Designing a minibinder for a DUF6752 protein

The target is a DUF6752 domain-containing protein from Nocardioidaceae.

Target sequence: MSAHDLKARLRAQARDRLPAPVVERVRARARLHERVRVLEAEVQENRQLNRRIAELADVVTELLVPLEARDQARVEEVLARYREGL

Starting binder: MSFREQREKVDNTIDLVIDMVATGKPDKKVIDEIVNNLDAVIEQQKIDAIKYKGIFPQEALDQMDKNVETLKKVKAIIIKVESSQ

All structures and binding outcomes here are computed predictions rather than measurements.

1. Problem: What does R4K/R7V/V10I do in the binder's first helix?

Solution: It is predicted to be harmless, and the starting design remains the parent sequence. V7 gives up arginine's salt bridge to target E45 but still touches target Q48 and L49. K4 only grazes target E45, while I10 keeps valine's contacts with target R52, I53 and L56. The salt bridge appears dispensable.

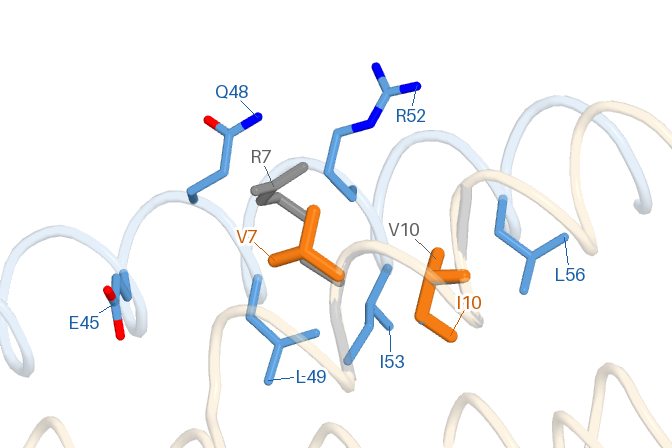
V10I and R7V near target E45, R52 and L56, with old side chains gray, new ones orange and target residues blue. The close-ups each come from a single predicted structure, whose polar contacts are dashed; the text follows the consensus of the predictions, so the two can differ.

2. Problem: How does V17T/Q45H/K80I fare?

Solution: Computed binding holds level, so the parent sequence stays. Polar T17, in helix 1, keeps target V59 and L64 but loses target V60. Binder H45, in helix 2, settles against target L49, which glutamine only brushed. Position 80 has no lasting contact either way.

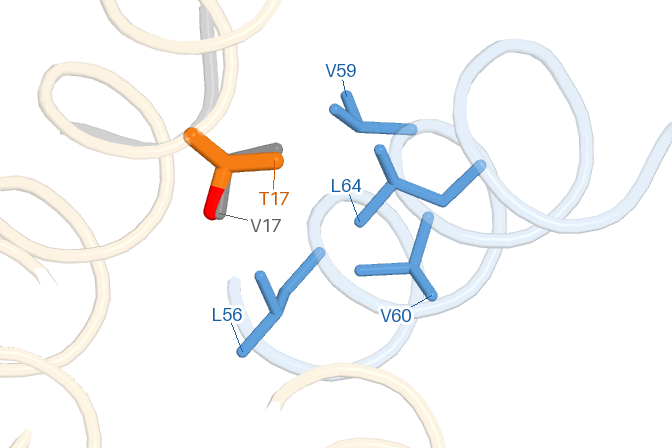
V17T beside target V59, V60 and L64.

3. Problem: What follows from R4K/V21I/I77D?

Solution: The prediction hardly moves, and nothing is kept. Binder K4 and I21 preserve the earlier contacts. In helix 3, charged D77 retains target V60 but leaves target L64 and V65, and binder V17 also loses its hydrophobic partners. The contacts do not explain why these losses are tolerated.

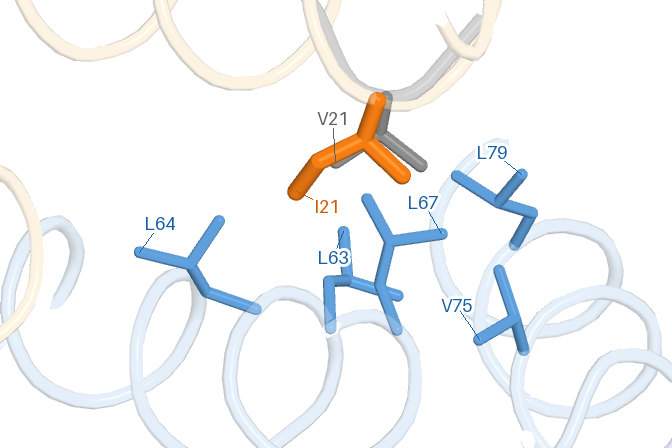
V21I near target L63 and L64.

4. Problem: How does A60D/A76D/I77M in helix 3 compare?

Solution: It comes out ahead in the prediction and becomes the parent sequence. Where alanine only skimmed target N46, D60 forms a salt bridge with target R47. D76 makes no lasting contact, and M77 keeps target V60 and L64 but not V65. Elsewhere, binder K80 pairs with target E68, and binder I18 and A22 reach target V59 and L79. Charge pairing may contribute, but no substitution is tested alone.

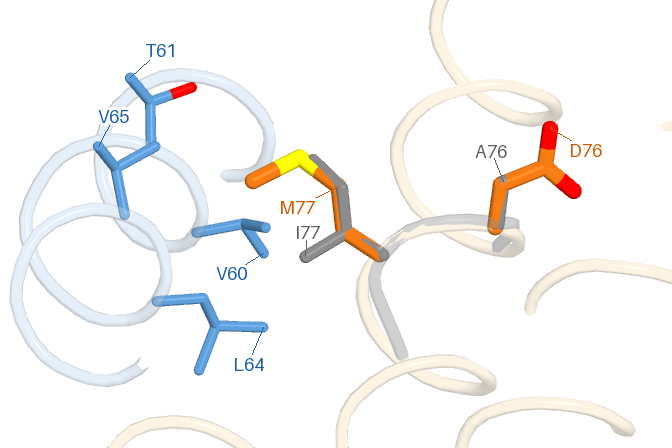
I77M and A76D near target V60, L64 and V65.

5. Problem: What is the effect of D27P/D60A/M77H?

Solution: Predicted binding is about equal, and the parent sequence stands. Returning to A60 removes the salt bridge with target R47. H77 keeps methionine's contacts and adds a hydrogen bond to target E68, while loop position 27 stays off the interface. Either the bridge matters little or the new bond compensates.

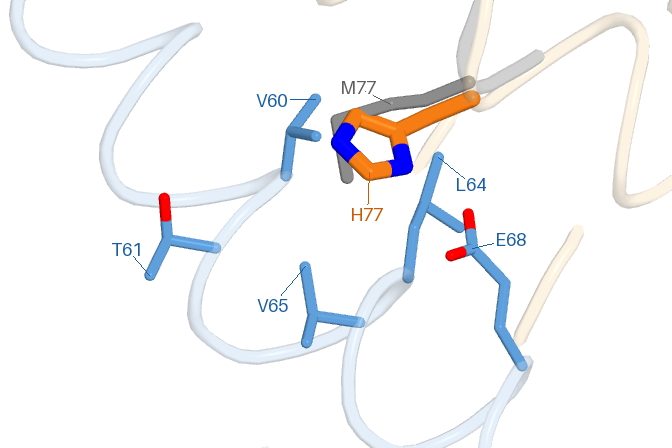
M77H with target V60, L64 and E68.

6. Problem: Where does V10L/I18W/Q45T land?

Solution: This variant is a poorer predicted binder and is dropped. L10 loses target L56, which both valine and isoleucine reached. W18 trades target V59 for L79 while keeping target Y82, and binder T45 loses glutamine's faint contacts. Position 10 may prefer a beta-branched side chain, or tryptophan may be too bulky at 18.

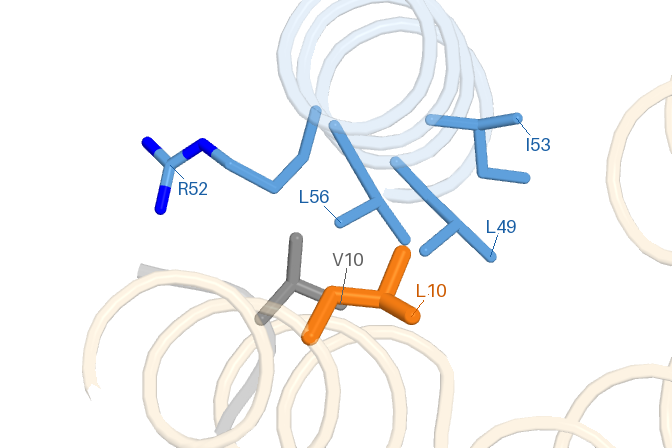
V10L among target R52, I53 and L56.

7. Problem: What happens with P26F/M64F/E82L?

Solution: Computed binding goes up, making this the new parent sequence. Loop residue F26 reaches target L67, and L82 in helix 3 meets target L64, where proline and glutamate had no lasting contact. F64 rests on target N46, which methionine only grazed. Binder I78 and V81 also gain contacts. Covering more of the target's hydrophobic surface plausibly helps, though the credit cannot be divided.

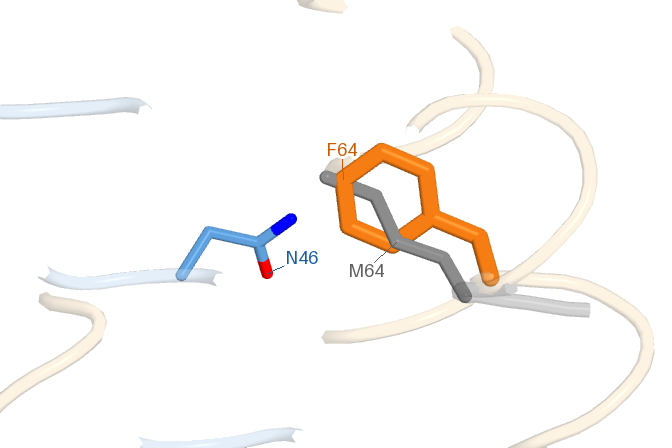
M64F beside target N46.

8. Problem: How does the binder respond to V17N/E59K/V74A?

Solution: The set is predicted to be harmless but is not adopted. Binder V17 now only skims the target, as does N17, which may explain why a polar residue is tolerated. The smaller A74, in helix 3, keeps target L56 and loses target A57. The charge reversal at binder position 59 lies off the interface.

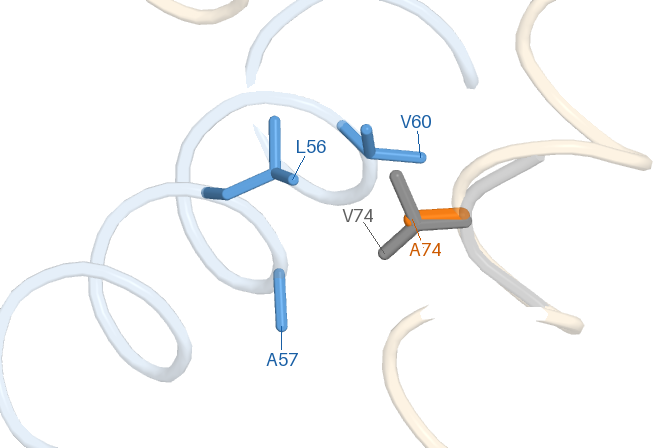
V74A near target L56, A57 and V60.

9. Problem: What comes of I14L/L71W/V81F?

Solution: It falls far behind in the prediction and is discarded. In helix 1, L14 keeps target L56 but shifts from target E55 to V59. In helix 3, W71 adds target L56 to its contact with target I53, and F81 loses target E68. Binder V74 and F26 lose target L56 and L67, respectively. The large rings may displace their neighbours, though I14L could also be responsible.

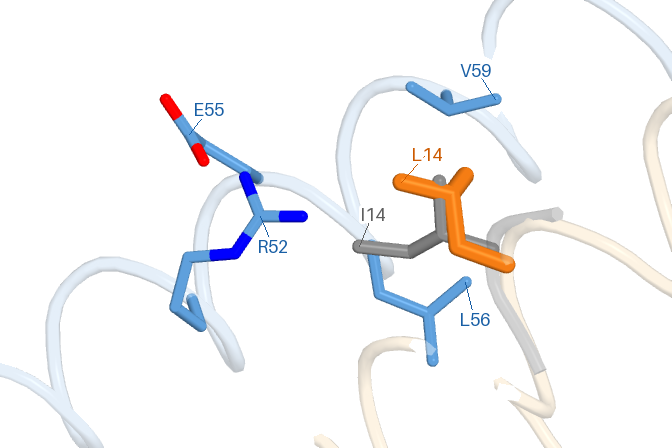
I14L beside target E55, L56 and V59.

10. Problem: What does R7Q/F26L/Y52H change?

Solution: Computed binding is essentially unchanged, and the parent sequence remains. Q7 keeps only target R52, giving up the salt bridge to target E45. L26 no longer reaches target L67, and H52, in helix 2, loses tyrosine's hydrogen bond to target E42. None of these interactions seems essential.

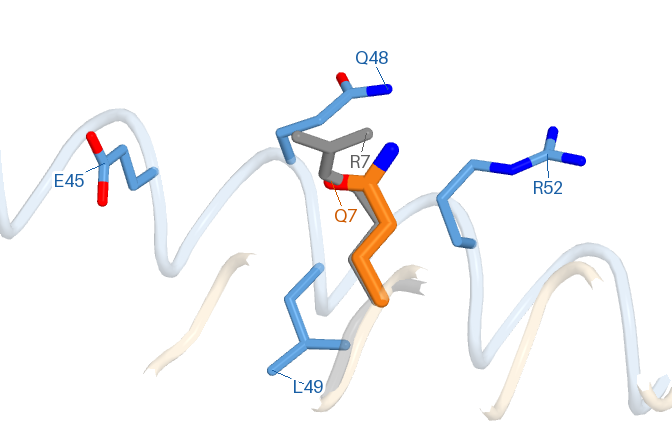
R7Q near target E45, Q48, L49 and R52.

11. Problem: How does F3W/I18Y/L38Y perform?

Solution: It is predicted to be harmful and is set aside. W3, early in helix 1, trades target E45 for L49 and hydrogen-bonds to target N46. Y18 adds hydrophobic contacts and a hydrogen bond to the backbone of target V59. Y38, in helix 2, presses on target L56, which leucine only brushed. Binder R7 loses its salt bridge, but other variants tolerate that. The contacts give no clear cause, although bulk at 18 is shared with variant 6.

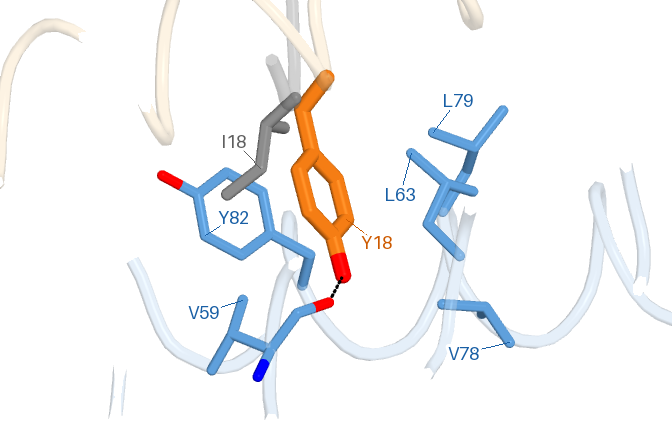
I18Y among target V59, L63, L79 and Y82.

12. Problem: What results from F3M/Y52K/V81I?

Solution: The prediction is a draw, so the parent sequence is retained. M3 keeps target N46 and exchanges target E42 and E45 for L49. Positively charged K52 replaces the hydrogen bond to target E42 with a salt bridge. I81 holds target L64 and E68 but loses L67, suggesting that modest growth is tolerated there.

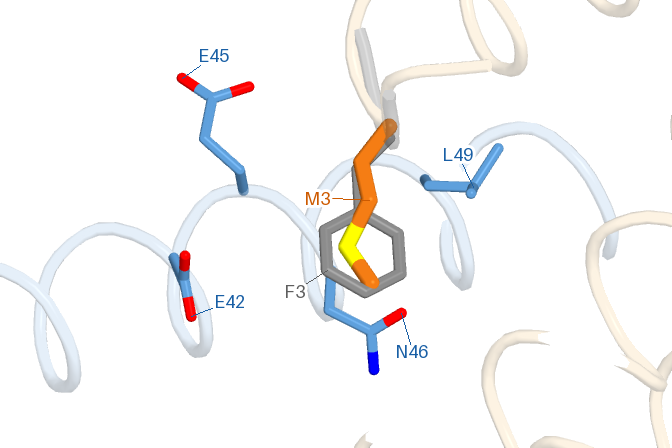
F3M near target E42, N46 and L49.

13. Problem: What does R7Q/D11Q/A22G do in helix 1?

Solution: Computed binding stays about the same, and nothing is carried forward. The salt bridges to target E45 and R52 disappear, but both glutamines hydrogen-bond to target R52. G22, lacking alanine's methyl group, only skims target L79. Neutral polar partners seem adequate here.

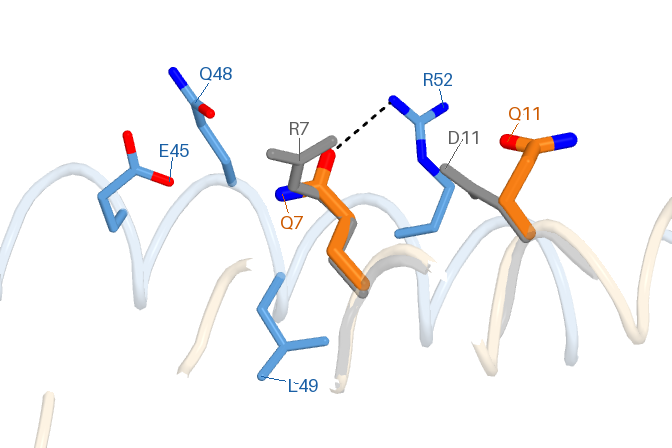
R7Q and D11Q near target E45 and R52.

14. Problem: How does F3I/V74I/D76E measure up?

Solution: It ties in the prediction, leaving the parent sequence in place. I3 keeps phenylalanine's contacts and adds target L49, so a ring seems unnecessary. I74 meets target L56 and A57 just as valine does, and position 76 remains off the interface.

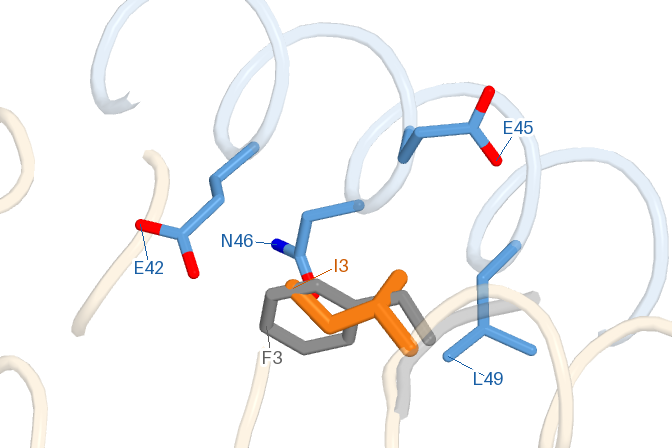
F3I beside target E42, E45, N46 and L49.

15. Problem: What is the outcome of N37D/P57S/F64M?

Solution: The variant is predicted to be harmless and is not kept. Binder position 37 has no lasting contact, and loop residue S57 loses proline's faint touch on target V43 and R47. Restoring M64 loosens the contact with target N46, which suggests that F64 is not the main source of variant 7's gain.

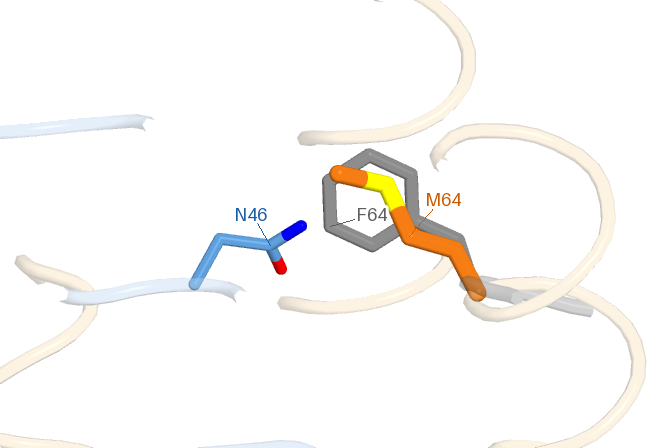
F64M next to target N46.

16. Problem: How does R4E/I18L/V74I turn out?

Solution: Computed binding shows no clear change, and the parent sequence holds. Binder E4 loses arginine's slight contact with the acidic target E45, and binder R7 loses its salt bridge. L18, the same size as isoleucine, keeps target V59 and Y82. I74 adds target V60.

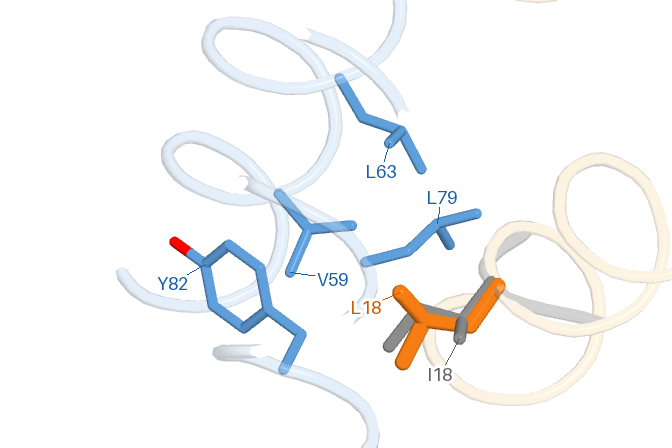
I18L near target V59 and Y82.

The best design is variant 7, which combines A60D/A76D/I77M with P26F/M64F/E82L. It is a far better predicted binder than the start, and its interface is modelled with confidence.

Final binder: MSFREQREKVDNTIDLVIDMVATGKFDKKVIDEIVNNLDAVIEQQKIDAIKYKGIFPQEDLDQFDKNVETLKKVKDMIIKVLSSQ

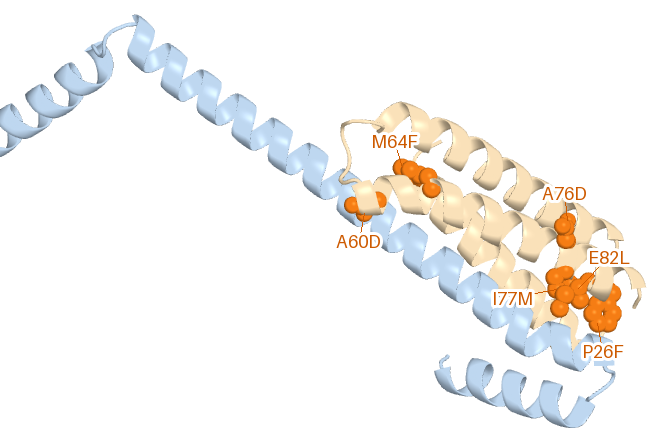
The final complex, with the target pale blue, the binder pale orange and side chains that differ from the start as orange spheres.

The predictions favor medium-sized hydrophobic side chains along the target's I53, L56, V59 and V60, supplied by binder V10, I14, I18, L71, V74, M77 and I78. They also favor extending that cover to target L64 and L67, as binder V81, L82 and F26 do. At the other end, binder F3 and F56 lie against target E42 and N46, and position 3 also accepts methionine or isoleucine.

Charged partners appear optional. Binder R7, D11, Y52 and D60 complement target E45, R52, E42 and R47, yet each can be replaced without a clear predicted cost. The main thing to avoid is added aromatic bulk at binder positions 18, 71 and 81. Leucine at 10 or 14 also deserves caution, though all these warnings come from substitutions made in groups.